Mutating an antibody Fv against an SCP2 domain-containing protein

The starting design is an antibody Fv with no reliably predicted position on its target, an SCP2 domain-containing protein from Bacillota. All structures and binding changes here come from a computational model judging predicted interfaces, not from measurement.

Target: MGAYRDAQHLIDILSTLAERAKRSDAARGLREAGLVVAFVYHNPDVTVLMDGRTPTPDGSYMTMSFDTLGPKPDVTFEQSADVGHQFWQGKLNVPAALARGQVKARGAIAKALKLLPLLPALYETYREVLRERGEEAMLG

Starting design: VH: QVQLKQSGPGLVQPSQSLSITCTVSGFSLTDHDVHWVRQSPGKGLEWLGLILIFGIKAYSPAFISRLSISEDNSKSQVFFKMNSLQADDTAIYFCARDTEDEEVYFLDYWGQGTSVTVSS VL: DIVMTQSQKFMSTTVGDRVSITCKASQNIDNFLAWYQQKPGQSPKLLIYSASKRHTGVPDRFTGSGSGTDFTLTISNMQSEDLADYFCQQSYTGPPLTFGGGTKLEIK

Backbone model:
Amino acid sequence: MGAYRDAQHLIDILSTLAERAKRSDAARGLREAGLVVAFVYHNPDVTVLMDGRTPTPDGSYMTMSFDTLGPKPDVTFEQSADVGHQFWQGKLNVPAALARGQVKARGAIAKALKLLPLLPALYETYREVLRERGEEAMLG
Amino acid sequence: QVQLKQSGPGLVQPSQSLSITCTVSGFSLTDHDVHWVRQSPGKGLEWLGLILIFGIKAYSPAFISRLSISEDNSKSQVFFKMNSLQADDTAIYFCARDTEDEEVYFLDYWGQGTSVTVSS
Amino acid sequence: DIVMTQSQKFMSTTVGDRVSITCKASQNIDNFLAWYQQKPGQSPKLLIYSASKRHTGVPDRFTGSGSGTDFTLTISNMQSEDLADYFCQQSYTGPPLTFGGGTKLEIK
Repeated sequence: MGAYRDAQHLIDILSTLAERAKRSDAARGLREAGLVVAFVYHNPDVTVLMDGRTPTPDGSYMTMSFDTLGPKPDVTFEQSADVGHQFWQGKLNVPAALARGQVKARGAIAKALKLLPLLPALYETYREVLRERGEEAMLG
Repeated sequence: QVQLKQSGPGLVQPSQSLSITCTVSGFSLTDHDVHWVRQSPGKGLEWLGLILIFGIKAYSPAFISRLSISEDNSKSQVFFKMNSLQADDTAIYFCARDTEDEEVYFLDYWGQGTSVTVSS
Repeated sequence: DIVMTQSQKFMSTTVGDRVSITCKASQNIDNFLAWYQQKPGQSPKLLIYSASKRHTGVPDRFTGSGSGTDFTLTISNMQSEDLADYFCQQSYTGPPLTFGGGTKLEIK
């Protein structure tokens, strides 16, 4: 049994995270690098696009979209949704996961990895989103 | 050196399916994305869809209900299938590779085209 | 969809002339524009990408310019082998990619 119940459950959680994170330091870092990052999740199957390149008139630094058309990703990461859940909690050693094949990637991997130091505030935000949605069983 | 070579039938009966195989050489499907574009006198060049690494696919909304794109990377092949063809689907169908510009999609090498006539 | 308009469907020219082909986008597309050349019976060939960058093997007489909504392909010192159809194409927000209707160069 995976952490997320289905694709919509994953989408609801990550879209809530994205709304809170759209002006975060991590989102600004994505914008300043001009990066578009794709996450291809399995079990459930969802493709997530984090767009730091397309202009946003509302002053946010990034948008997140799901299973849709968007700009060409600079880098794509492919992993199970459970691995993605560990990532968003700050529990995934990304270089080790790449070396072991737990995460597969193509493109500007080094540019994306330079943003990792900006993520710790988002890990706590992700846990807050889970608590507010009554998903305490997913924590850990 | 970079080549995209297309095969598939040129004459299709109405309501039947079109299948085209695009065999690539000089690059890997893990490094470049392949697009499908058709050209007709009435509508010009129309983008149909693409396939990216890790099973990402994007289809034009006008064709999404009847279009399927897949690949076999071990054979360097991309497969195009379109169902329920009608007379206005008569066109030349191309596969094309994106450029090495990783920010946007521009199509630097094209297959020779597959001329498809839907008899009526 | 972003509409790409090439208002001149035909242009008459002579060898040695300077020719300018225009393309207009229905919204800002920054520099995310390509130009293609297509000769009868052949596949399109990429000439210019990112509005102004020449693809490998494209002669210096082809130059691309513009940004935002208005773009120009210029052929200086037109040669007989440059007689072809020319198409613009955008990819600003990703798919769907959209193409202009084309401009055919003809001998005067």

Numbering is sequential along each chain shown. Each mutant is built on and compared with the current lead, initially the starting design.

1. Heavy-chain F54->Y + E102->L alters CDR-H2 and CDR-H3, where no contacts can yet be assigned. Does this mutant bind more tightly or more loosely than the current lead? Prediction: more loosely. Its placement is also uncertain, so contacts cannot explain the loss.

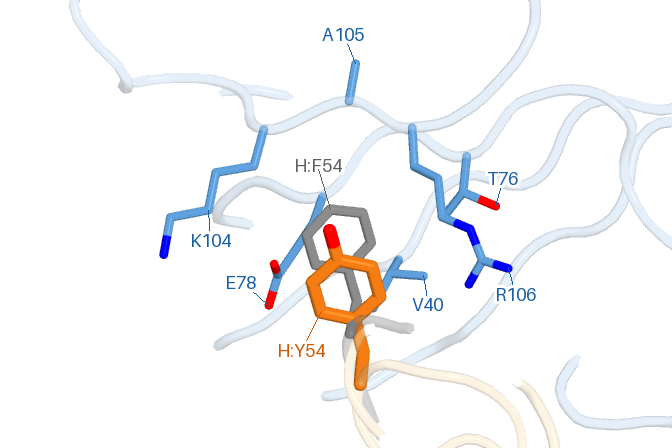
Heavy-chain F54->Y, old side chain gray and new orange, with target V40, T76, E78 and K104 to R106 in blue. Only one of the repeated predictions is pictured each time, with dashes for its possible hydrogen bonds; some don't hold up in repeat predictions, and the text doesn't count them.

2. Heavy-chain I56->V shortens a CDR-H2 residue whose contacts are unknown. Is binding better, worse or the same? Prediction: better, and this becomes the current lead. The antibody now takes a definite position, with V56 against target strand residues V40 and T47. The smaller hydrophobic group may fit that surface more comfortably.

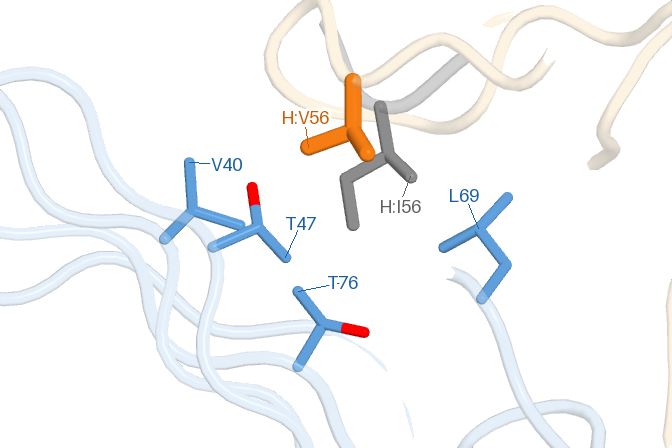
Heavy-chain I56->V with target V40, T47, L69 and T76.

3. In CDR-H3, heavy-chain D98 forms a salt bridge with target K72, and the backbone of heavy-chain T99 hydrogen-bonds to that lysine. Would D98->W + T99->E be an upgrade? Prediction: no, a large downgrade. The antibody loses its defined position. Removing the salt bridge is a likely cause, though the two mutations are not separated.

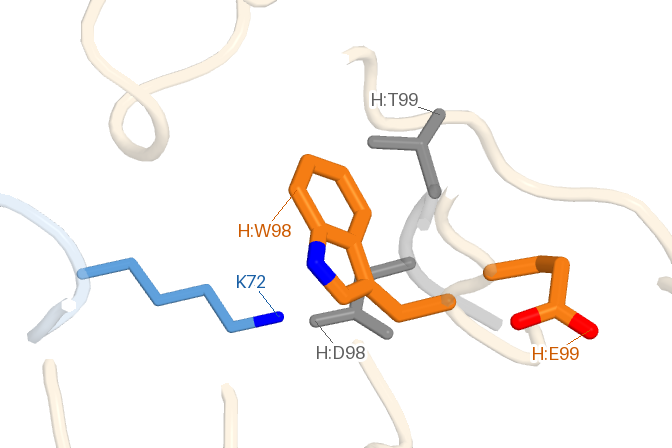
Heavy-chain D98->W + T99->E with target K72.

4. Heavy-chain F54 rests on target V40, T76, E78, K104 and A105, while heavy-chain E103 lies against target R53 and makes a backbone hydrogen bond to it. Is F54->Y + E103->Q an improvement? Prediction: no, a long step backward. No dependable placement remains. The added hydroxyl, the lost negative charge or both could be responsible.

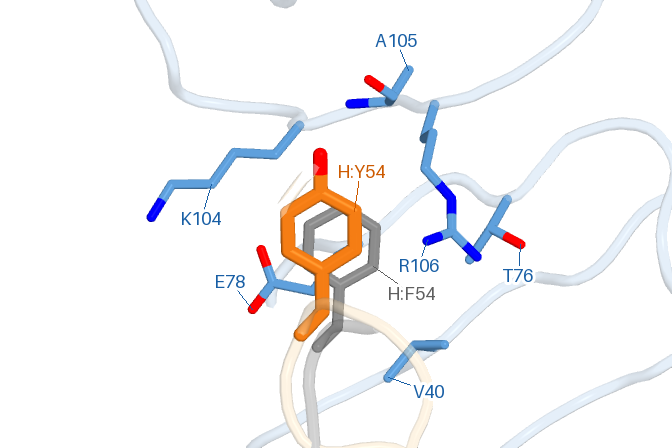
Heavy-chain F54->Y with target V40, T76, E78 and K104 to R106.

5. In CDR-H3, heavy-chain E103 holds target R53, and heavy-chain V104 grazes target K72. E103->P + V104->E: keep or toss? Prediction: keep; binding improves, giving a new lead. P103 retains the backbone hydrogen bond to R53 and E104 makes one to K72, although heavy-chain F54 leaves target V40. Proline may stiffen the loop and glutamate may suit the nearby lysine, but neither earns separate credit.

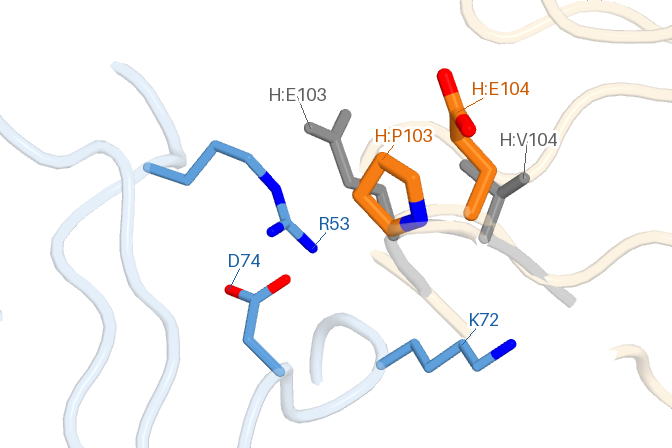
Heavy-chain E103->P + V104->E with target R53, K72 and D74.

6. Light-chain F32, in CDR-L1, brushes target R53. Does F32->W gain or lose affinity? Prediction: it loses affinity. Tryptophan makes equally faint contact, and heavy-chain P103 loses its backbone hydrogen bond to R53. The larger ring may disturb CDR-H3 while adding nothing itself.

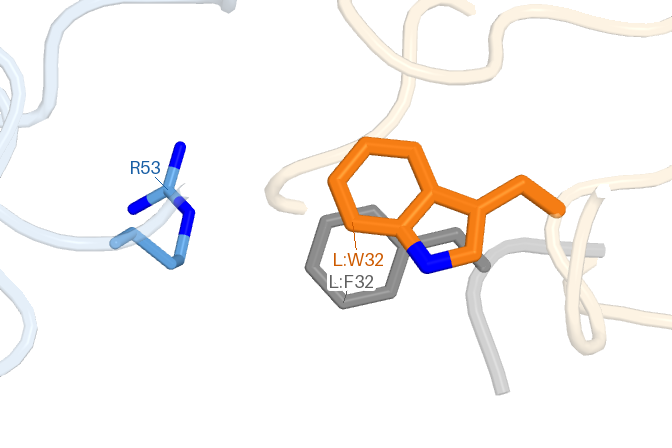
Light-chain F32->W with target R53.

7. Heavy-chain F106, in CDR-H3, has no lasting contact with the target. Is F106->A better, worse or the same for binding? Prediction: better, and it is carried forward. Alanine makes no stable contact either, but heavy-chain F54 regains target V40. The benefit is probably indirect, perhaps because removing bulk lets the loops settle differently.

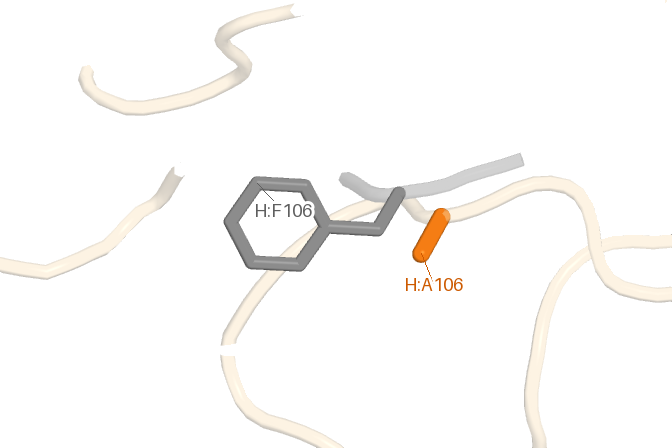
Heavy-chain F106->A, with no target residue near enough to draw.

8. Heavy-chain D98->E lengthens the acidic side chain paired with target K72. Would that be an upgrade? Prediction: no, a severe downgrade. The antibody can no longer be placed reliably. Since the charge is unchanged, the site seems to need the shorter reach of aspartate.

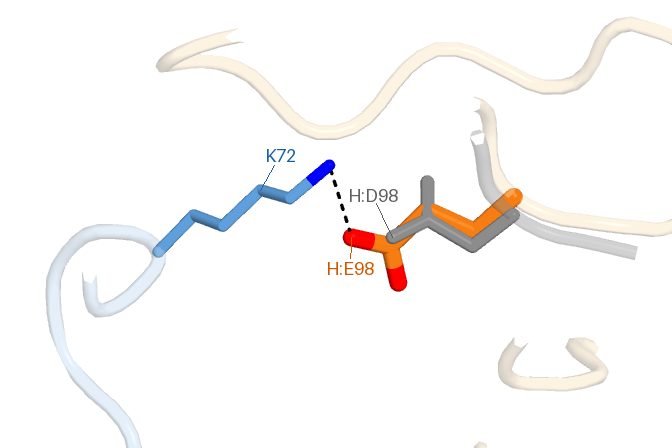
Heavy-chain D98->E with target K72.

9. Heavy-chain T99 hydrogen-bonds to target K72 through its backbone. Is T99->I an improvement? Prediction: yes, and it joins the current lead. Isoleucine keeps the same bond, so target contacts do not explain the gain. A backbone bond leaves the side chain free to vary, and this more hydrophobic one may support the loop better.

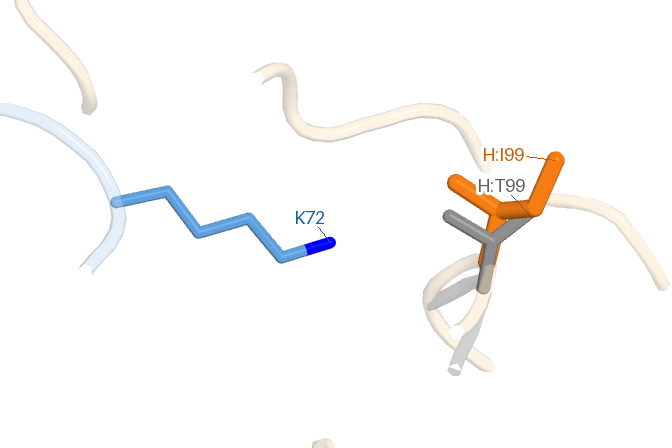
Heavy-chain T99->I with target K72.

10. Heavy-chain P103 now only skims target R53, K72 and D74. P103->L: keep or toss? Prediction: toss; binding worsens sharply. Leucine does pack against R53, but a flexible, purely hydrophobic residue may be a poor trade for rigid proline among these charged neighbours.

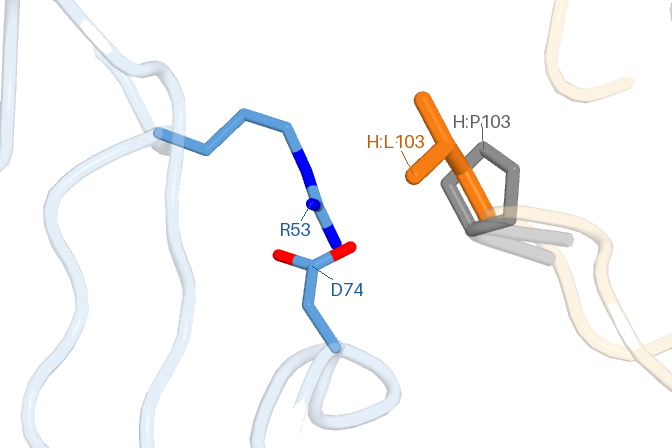
Heavy-chain P103->L with target R53 and D74.

11. Heavy-chain Y105, in CDR-H3, leans on target K72. Does Y105->K gain or lose affinity? Prediction: it loses a great deal. No clear binding position survives. An aromatic ring can cradle a lysine, whereas a second positive charge probably repels it.

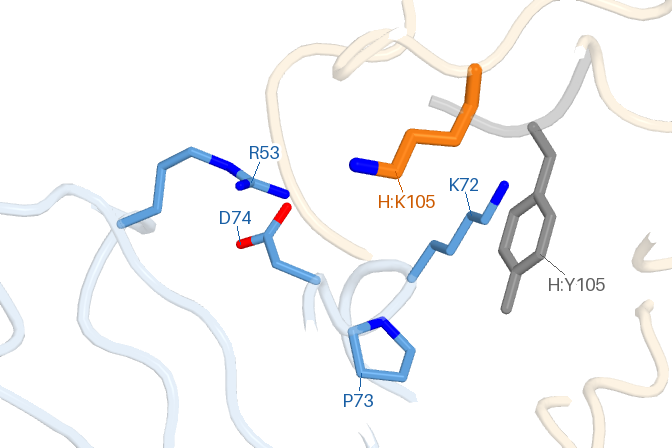
Heavy-chain Y105->K with target R53, K72, P73 and D74.

12. Heavy-chain F54 covers target strand residues T76, E78, K104 and A105. Does F54->N bind more tightly or more loosely? Prediction: far more loosely. Asparagine packs only against target V40, and a restored backbone hydrogen bond from heavy-chain P103 to target R53 does not compensate. A small polar group probably cannot replace the broad face of the ring.

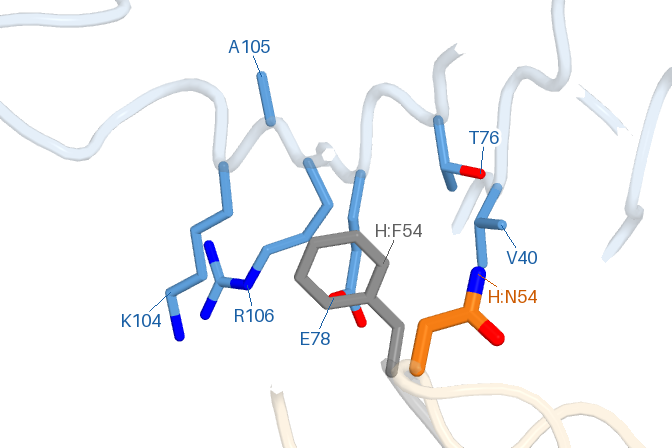
Heavy-chain F54->N with target V40, T76, E78 and K104 to R106.

13. Heavy-chain Y105->D replaces the ring lying against target K72 with an acid. Is binding better, worse or the same? Prediction: much worse. Aspartate still touches K72, yet opposite charge is not enough. With both lysine and aspartate losing here, the ring itself appears to matter.

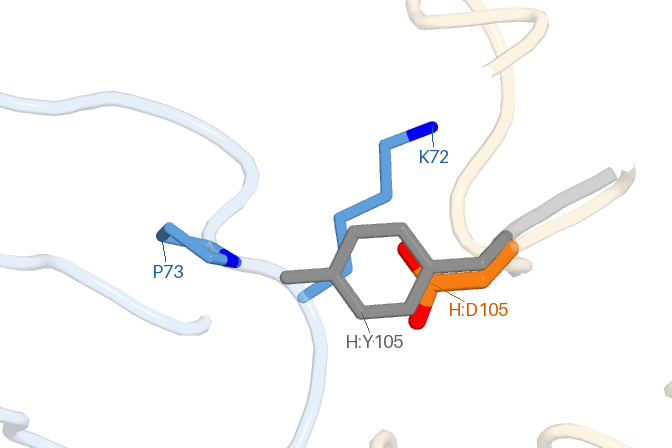
Heavy-chain Y105->D with target K72 and P73.

14. Heavy-chain L52->K + light-chain D30->E changes residues in CDR-H2 and CDR-L1, neither in steady contact with the target. Would this be an upgrade? Prediction: yes, and both are carried forward. K52 grazes target P73, while E30 still makes no lasting contact. In CDR-H1, heavy-chain T30 gains a backbone hydrogen bond and heavy-chain D31 a salt bridge, both to target R106. These may explain the gain, though neither mutation is tested alone.

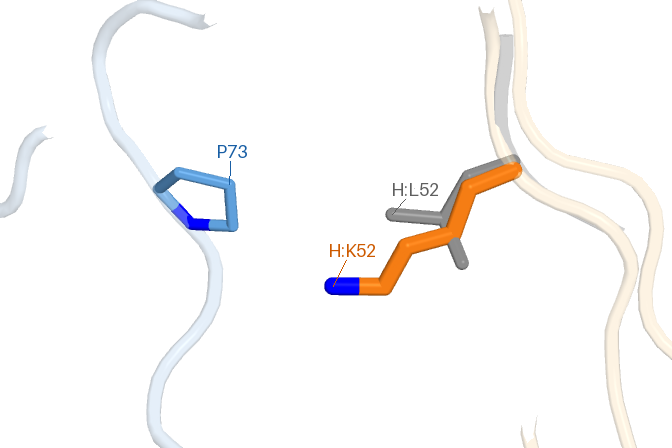
Heavy-chain L52->K with target P73.

15. Heavy-chain F54 now spans target T76, E78, K104, A105 and R106. Is F54->L an improvement? Prediction: no, a major step backward. Leucine keeps only T76 and E78. Hydrophobicity alone seems insufficient where a flat ring can stretch across the strands.

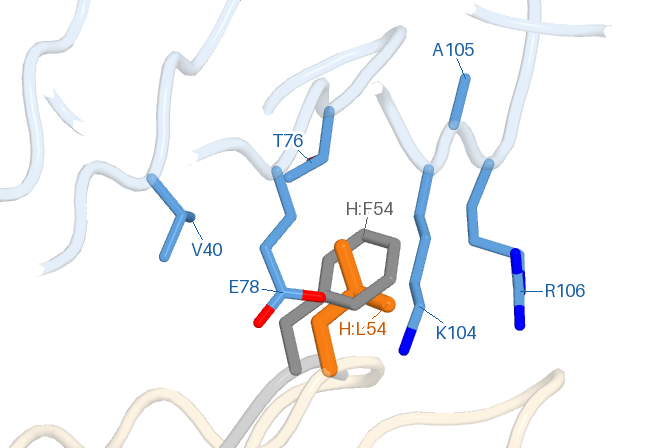
Heavy-chain F54->L with target V40, T76, E78 and K104 to R106.

16. Heavy-chain P103 lightly touches target R53, K72 and D74. P103->R: keep or toss? Prediction: either; binding is about the same, and the current lead stays. Arginine forms a salt bridge with D74 and a hydrogen bond to the backbone of target G34, but sits near the positive R53. Light-chain Y92 gains a backbone hydrogen bond to R53, and heavy-chain E100 gains one to K72 as heavy-chain I99 loses its own. Repulsion and lost rigidity may cancel the gains.

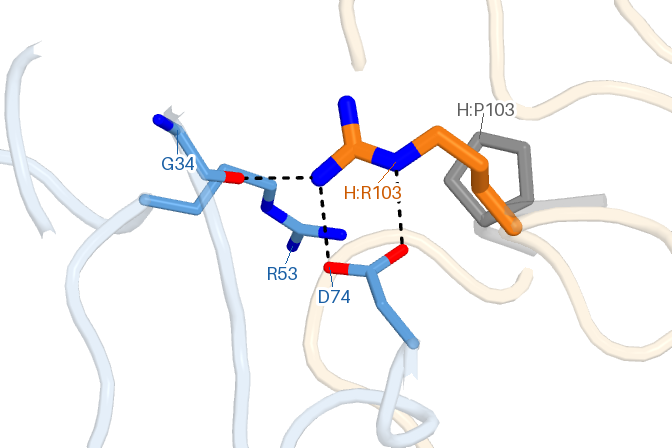
Heavy-chain P103->R with target G34, R53 and D74.

The best design overall is mutant 14, carrying heavy-chain L52->K + I56->V + T99->I + E103->P + V104->E + F106->A and light-chain D30->E. It is predicted to bind far better than the starting design, with a confidently modelled interface.

Final design: VH: QVQLKQSGPGLVQPSQSLSITCTVSGFSLTDHDVHWVRQSPGKGLEWLGLIKIFGVKAYSPAFISRLSISEDNSKSQVFFKMNSLQADDTAIYFCARDIEDEPEYALDYWGQGTSVTVSS VL: DIVMTQSQKFMSTTVGDRVSITCKASQNIENFLAWYQQKPGQSPKLLIYSASKRHTGVPDRFTGSGSGTDFTLTISNMQSEDLADYFCQQSYTGPPLTFGGGTKLEIK

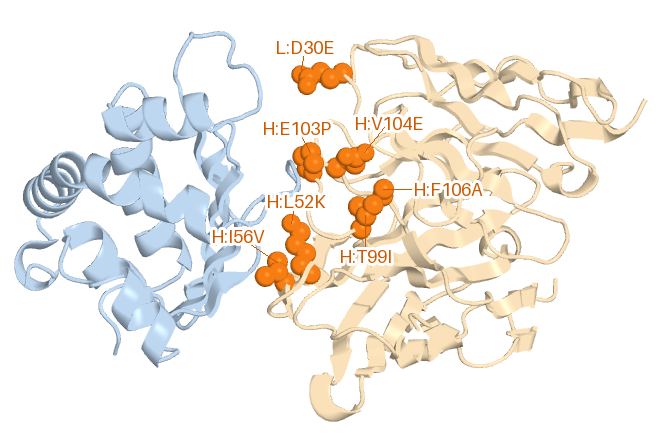
The final complex, target pale blue and antibody pale orange, with side chains that differ from the start as orange spheres.

The predictions favor a binder that grips two parts of this target, mostly through the heavy chain. On the strands, they favor phenylalanine at heavy-chain 54 for broad packing and a compact valine at heavy-chain 56 against target V40. Target R106 is further held by heavy-chain residues: the acidic D31, the backbone of T30 and the hydrophobic I53.

On the target loop, they favor surrounding K72 with heavy-chain CDR-H3: a short acid at 98, a tyrosine ring at 105, and backbone hydrogen bonds from I99, E102 and E104. Light-chain P95 adds packing against target L69. Heavy-chain 103 accepts proline or arginine, and heavy-chain 106 does better with alanine than with phenylalanine.

The predictions disfavor asparagine or leucine at heavy-chain 54, a longer acid at heavy-chain 98, leucine at heavy-chain 103, either charge at heavy-chain 105, and tryptophan at light-chain 32. At the main contacts, shape appears to matter as much as charge or hydrophobicity.